Editing a nanobody against a DUF2188 domain protein

The target was the DUF2188 domain-containing protein from Fibrella aestuarina.

Target sequence: MRQKVYTVELFSSMQKWGIQLTDSDKRFPFFEFHPTQSEAVRLAREAAAVDQQKGIVARVVVKDEQGGPEQTYTYSLGT

Starting nanobody, numbered sequentially rather than by an antibody scheme: EVQLQASGGGLVQPGGSLRLSCAASGISISTYAMSWYRQAPGKQREVVATIQAYDITQYQDSVEGRFTISRDMAKNTVYLQMNSLKPEDTAVYFCNAERLLRGPLDYWGQGTQVTVSS

Backbone model:
């Protein structure tokens, strides 16, 4: 089952909020960087929703400024 | 119109070196994950190396330490320096541009042949 995980966390050395995409079908993670957590979360959730429409299980894992857990959004396929 | 123009392939002996180039037009490589893929006859296309924002680089295990991906933002060009070439590196090499969301999600260039043979 193909799965995608979008992890949103602060890369403090860059002062940017990164989206790291891990995809079970891909060897390498993807990275995109955004100026705010809210923008990164919005884009990650948009991408995860599109994945769900394509039959791909996705999650968005959001971390706070200290790298601790803040929120997880799940985009599962129904059973 | 987006174009990715790959070049620099050829025939080399084992232990030799080649440098591949991927000149991009119609996009800025700074906003894409730029990758080199390769495909040998009868095999699936596989990712070899990727360069992303802030020069984050990733390599397939079989090429790490021998290949180096880099980019020149002024020339809008990505490179693959291939050292210590082995017969198993023989393949057609393709340049790819991909990003997470917004507009077309990926683009492919035409391949350039690399042949490593005695």
């Amino acid at each position: 089952m193909r799965q995608k995980v979008y992890t949103v966390e602060l890369f403090s050395s860059m002062q940017k909020w990164g989206i790291q995409l891990t995809d079970s079908d891909k060897r390498f993670p993807f990275f995109e960087f955004h100026p705010t957590q809210s923008e990164a979360v919005r884009l990650a959730r948009e991408a995860a929703a599109v994945d769900q429409q394509k039959g791909i299980v996705a999650r968005v894992v959001v971390k706070d400024e200290q790298g601790g857990p803040e929120q997880t959004y799940t985009y599962s396929l129904g059973t | 119109e987006v174009q990715l123009q790959a070049s620099g392939g050829g025939l080399v002996q084992p232990g030799g070196s080649l440098r591949l180039s991927c000149a991009a037009s119609g996009i800025s490589i700074s906003t894409y994950a730029m990758s080199w893929y390769r495909q040998a006859p009868g095999k699936q296309r596989e990712v070899v190396a990727t360069i992303q924002a802030y020069d984050i680089t990733q390599y397939q295990d079989s090429v790490e330490g021998r290949f180096t991906i880099s980019r020149d933002m002024a020339k809008n060009t990505v490179y693959l320096q291939m050292n210590s070439l082995k017969p198993e590196d023989t393949a057609v090499y393709f340049c790819n541009a991909e990003r997470l969301l917004r507009g077309p999600l990926d683009y492919w260039g035409q391949g350039t042949q690399v042949t490593v043979s005695s």

Nothing was measured; all structures and effects on binding were computed.

Round 1 made the edit P104A in the binder's CDR3, and predicted binding stayed about where it started. Neither proline nor alanine kept a lasting contact with the target, which probably explained the indifference. The edit was not kept.

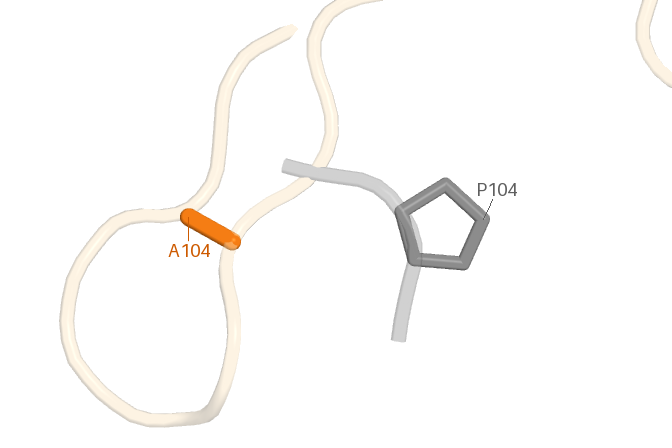
P104A, with no target residue near enough to draw; close-ups show the old side chain in gray, the new one in orange and target residues in blue. Each close-up shows one of several predicted models, with close polar atoms joined by dashes; the text goes by what most predictions agree on, which may be fewer bonds.

Round 2 paired A53Y in CDR2 with L101A in CDR3, and predicted affinity went down. Binder A53 had rested against target F33, and binder L101 against target L43 and E46. The variant could not be placed reliably, so its contacts were unknown. Crowding by the tyrosine or loss of the leucine's nonpolar surface could have been responsible. Both edits were dropped.

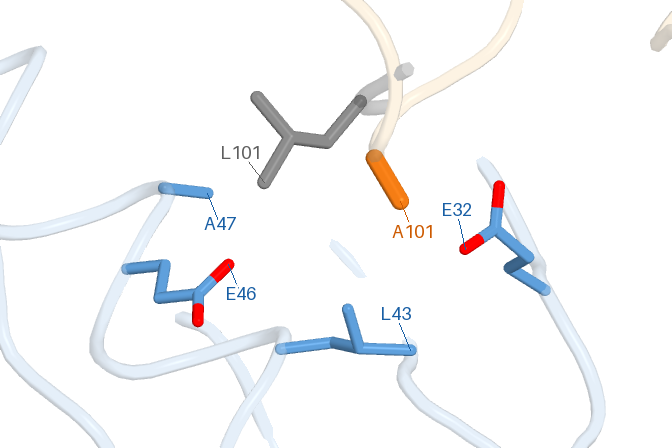
L101A with target E32, L43, E46 and A47.

In round 3, once Y59M in CDR2 and E98V in CDR3 were introduced, binding was expected to decrease relative to the starting design. Binder Y59 had only grazed target F28, whereas E98 had formed a salt bridge with target K26 and lain against F30. Losing that charge pair was a plausible cause, but the edits came together and the variant's pose was uncertain. Neither was kept.

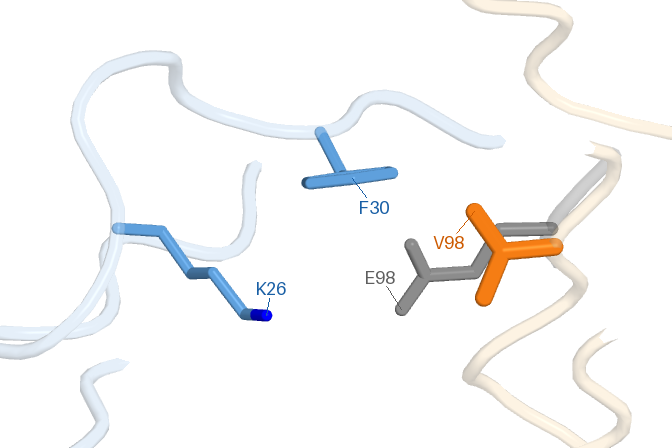
E98V with target K26 and F30.

Round 4 tried Y54H in CDR2, and the modelled complex was about as tight as before. Histidine lay against target M14 and F33 just as tyrosine had, suggesting that a smaller ring could do the same job. Tyrosine stayed.

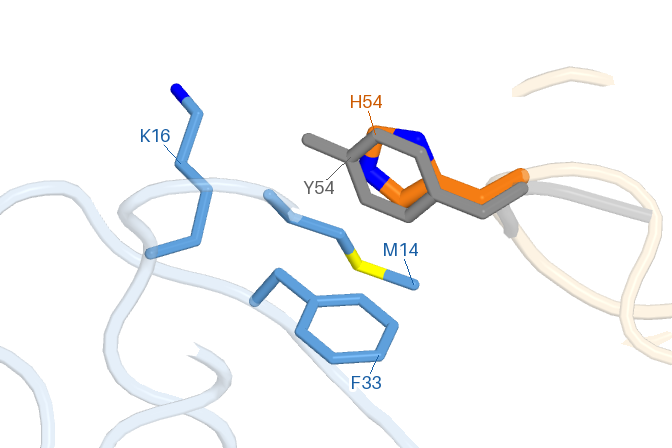
Y54H with target M14, K16 and F33.

In round 5, the E98K edit compromised predicted affinity. Lysine still touched target F30, but the salt bridge to K26 was gone. Replacing that lysine's acidic partner with another positive charge was the likely cost, and the edit was discarded.

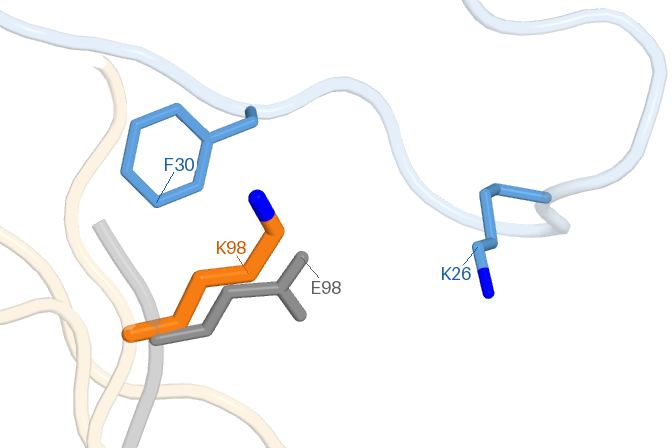
E98K with target K26 and F30.

In round 6, modelling L100E in CDR3 suggested better binding. Leucine had contacted target Y6, I19, L21 and E32, with a hydrogen bond from its backbone to E32. Glutamate instead lay against L21 and F30 and formed a salt bridge with K26. Nearby, binder L101 picked up target I19 and binder R102 picked up target L43, while binder Q58 lost both its packing and its hydrogen bond with target P29. The new charge pair and the rearranged loop contacts apparently outweighed the losses. This became the best design so far.

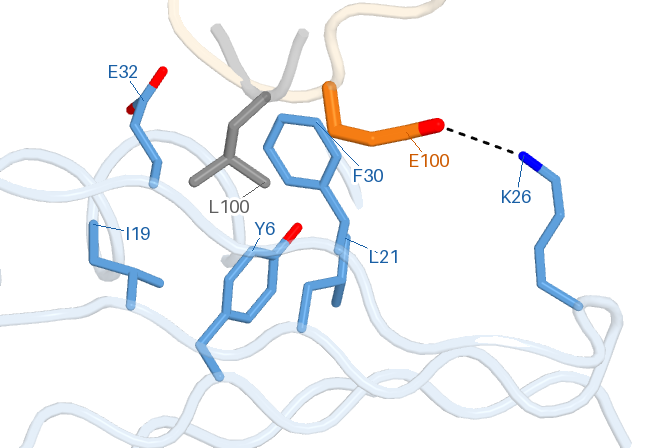
L100E with target Y6, I19, L21, K26, F30 and E32.

When round 7 added Q58M in CDR2 and P104A, predicted binding went up. Binder Q58 had been left touching only target F28; methionine reached F28, P29 and F31, a nonpolar patch suited to its flexible, hydrophobic side chain. Position 104 again made no lasting contact, so the contacts pointed to methionine, although this round could not separate the edits. Both were carried forward alongside L100E.

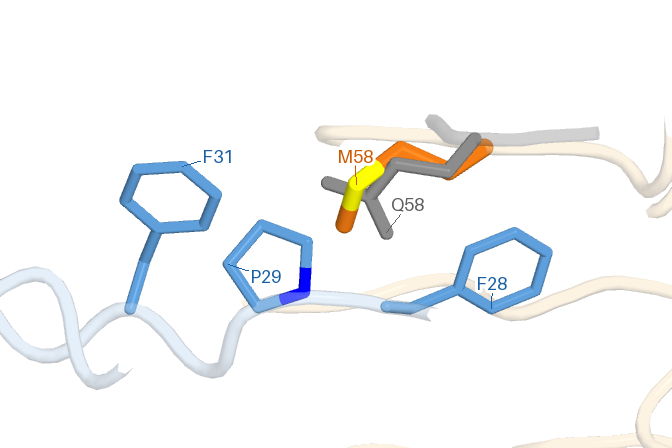
Q58M with target F28, P29 and F31.

Round 8 tried A33V in CDR1, and predicted affinity fell below that of the best design so far. Both residues touched target F30, so the contacts did not explain the drop. Branched valine may have been too bulky beside the ring. Alanine stayed.

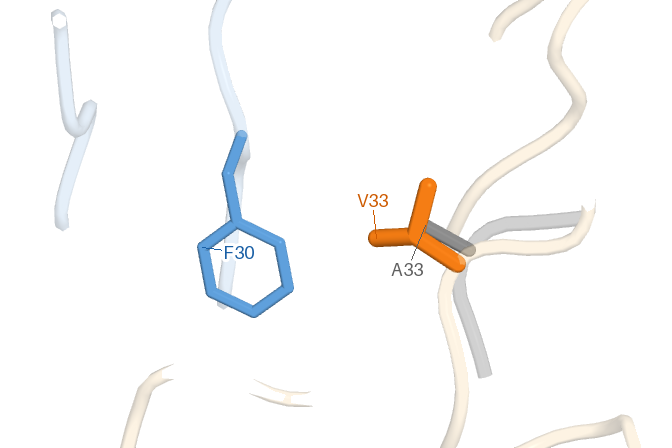
A33V with target F30.

In round 9, with Y54V and E98V in place, binding was expected to stay level with the best design so far. Binder V54 retained target M14 and F33. Binder V98 gave up the salt bridge to target K26 and only brushed F30, and binder L101 lost target Y6 and I19. Why these losses cost so little was unclear; binder E100 may have sufficed as a partner for K26, or one edit may have offset the other. Neither was kept.

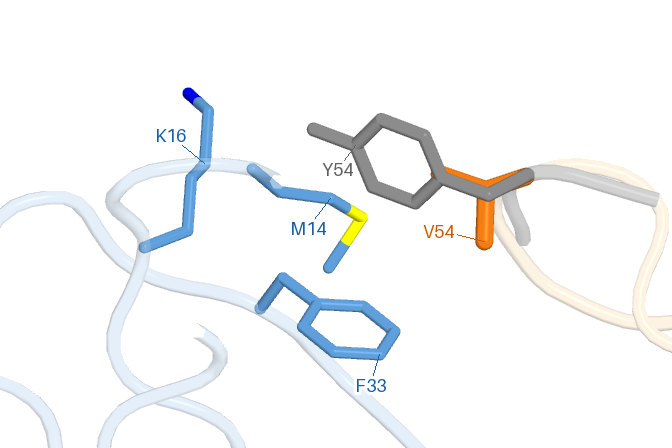
Y54V with target M14, K16 and F33.

Round 10 made E100P, and the complex was predicted to be tighter. Proline kept the contacts with target L21 and F30 but gave up glutamate's salt bridge to K26, so contacts alone did not account for the gain. Its ring may have stiffened CDR3 in a useful shape, and it avoided putting a charge against two hydrophobic residues. This variant, carrying M58, P100 and A104, became the best design so far.

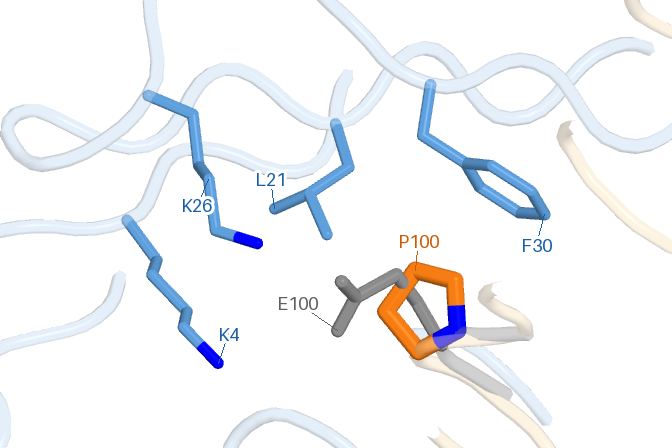
E100P with target K4, L21, K26 and F30.

In round 11, the edits Q52L and Y54S in CDR2 severely compromised predicted affinity. Binder Q52 had hydrogen-bonded to the target backbone at P29 and F31 while resting on F30. Leucine touched F30 and F31, but its side chain could not make those bonds. Serine at 54 kept target F33 and lost M14. Binder A53 also came away from target F33, and binder M58 from target F31. Either edit could have contributed, and both were rejected.

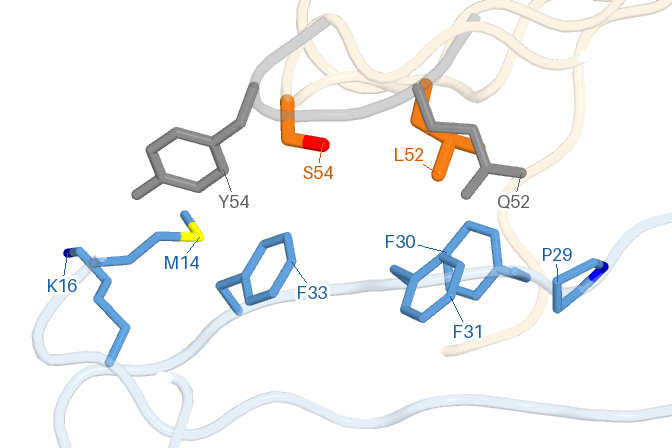
Q52L and Y54S with target M14, K16, P29, F30, F31 and F33.

In round 12, modelling Q52L with Y54E suggested far poorer binding than for the best design so far. Glutamate held target M14 and F33 and added a salt bridge to K16. However, the backbone hydrogen bonds from position 52 were again missing, binder A53 lost target F33, and binder I56 and M58 lost target F31. Since both large drops shared Q52L, and position 54 had accepted other residues, loss of the glutamine was the likeliest cause, though it was never tested alone. Neither edit was kept.

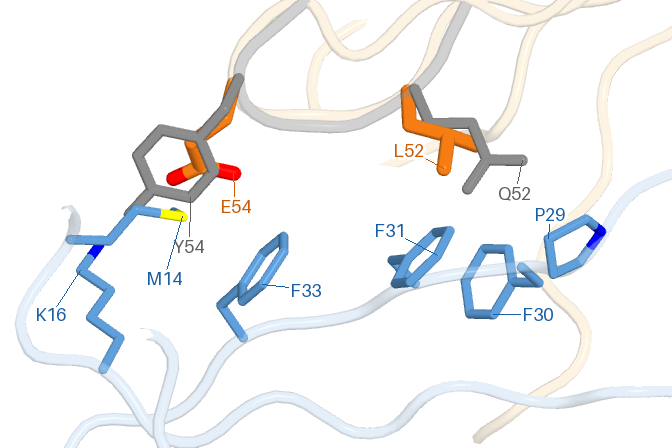
Q52L and Y54E with target M14, K16, P29, F30, F31 and F33.

When round 13 made A33P, predicted binding went down. Proline touched target F30 as alanine had, leaving no explanation in the contacts. Together with the valine result, this suggested a site with little room beyond a methyl group; proline might also have strained the backbone. Alanine was retained.

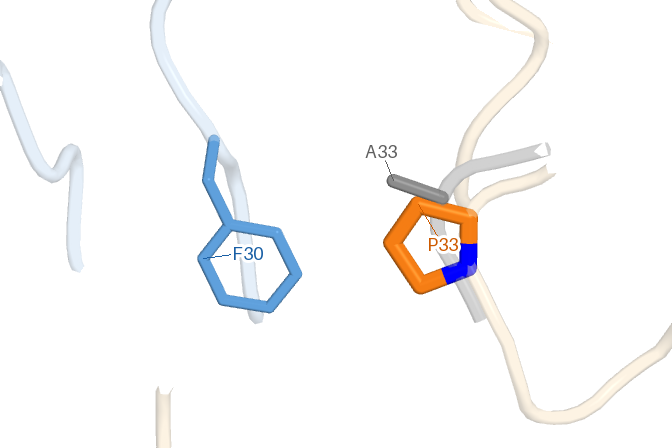
A33P with target F30.

Round 14 tried R102S in CDR3, and predicted affinity stayed about the same. Arginine had formed a salt bridge with target E32 and leaned on L43. Serine made no persistent contact, while binder L101 gained target L21. That packing may have compensated, or the salt bridge may have been worth little in competition with water. Arginine stayed.

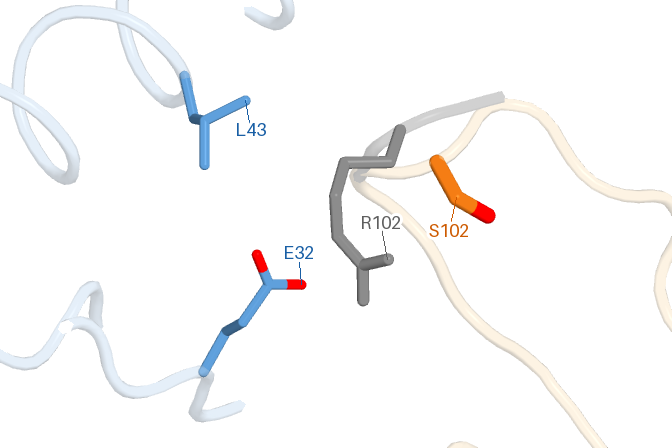
R102S with target E32 and L43.

In round 15, once M58Q restored the original glutamine, binding was expected to decrease. Glutamine touched only target F28, giving up methionine's reach to P29 and F31. Because binder A104 was unchanged, this isolated position 58 and supported methionine as the useful edit in round 7. Methionine was kept.

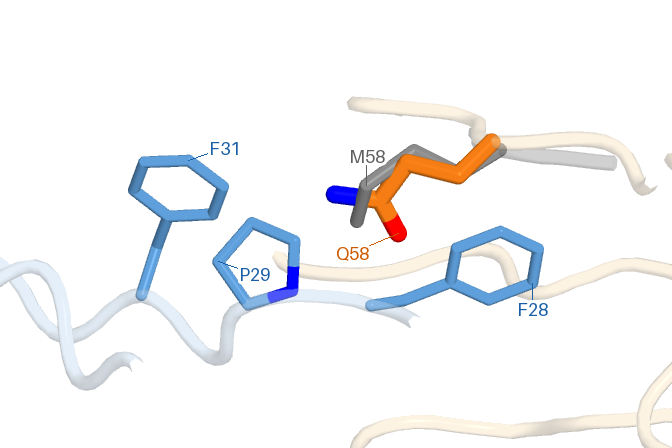
M58Q with target F28, P29 and F31.

Round 16 made P100K, and the modelled complex was looser than with the best design so far. Lysine still lay against target L21 and F30, but it brought a positive charge close to K26, and binder L101 lost target F30. Repulsion and the loss of proline's rigidity could both have contributed. The edit was dropped.

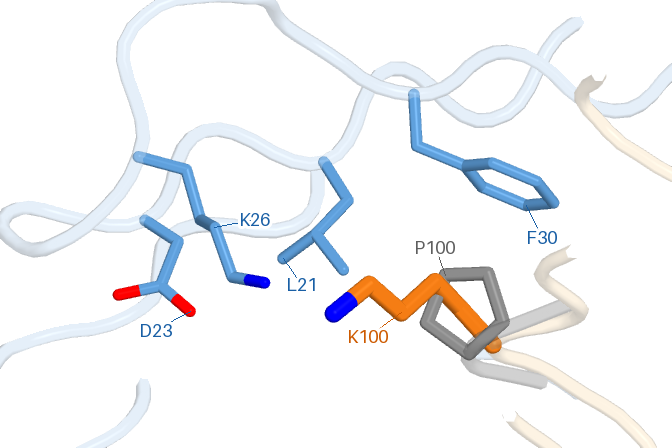
P100K with target L21, D23, K26 and F30.

The best design overall came from round 10 and differed from the start by Q58M, L100P and P104A. It was predicted to bind far better than the starting nanobody, and its interface was modelled with confidence.

Final sequence: EVQLQASGGGLVQPGGSLRLSCAASGISISTYAMSWYRQAPGKQREVVATIQAYDITMYQDSVEGRFTISRDMAKNTVYLQMNSLKPEDTAVYFCNAERPLRGALDYWGQGTQVTVSS

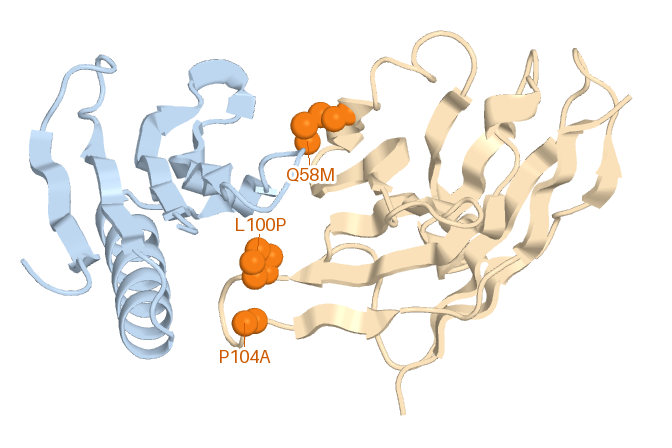
The final complex, with the target in pale blue, the binder in pale orange and side chains that differ from the start as orange spheres.

The predictions favored a binder that covered the target's aromatic stretch from F28 to F33 with nonpolar side chains while hydrogen-bonding to its backbone. On the binder, that meant glutamine at 52 for the backbone of target P29 and F31, methionine at 58 across target F28, P29 and F31, and a small alanine at 33 against target F30. Binder V47, T50, A53 and I56 completed this surface, though none was tested alone. Position 54 accepted either tyrosine or histidine against target M14 and F33.

In CDR3, the predictions favored proline at 100 against target L21 and F30, and an acidic partner for target K26, supplied by binder E98. Binder L101 added packing on target Y6, I19, F30 and E32, while positions 102 and 104 tolerated smaller residues. The changes to avoid were lysine at 98 or 100, valine or proline at 33, a return to glutamine at 58 and, judging from the paired edits, a side chain at 52 unable to hydrogen-bond to the target backbone.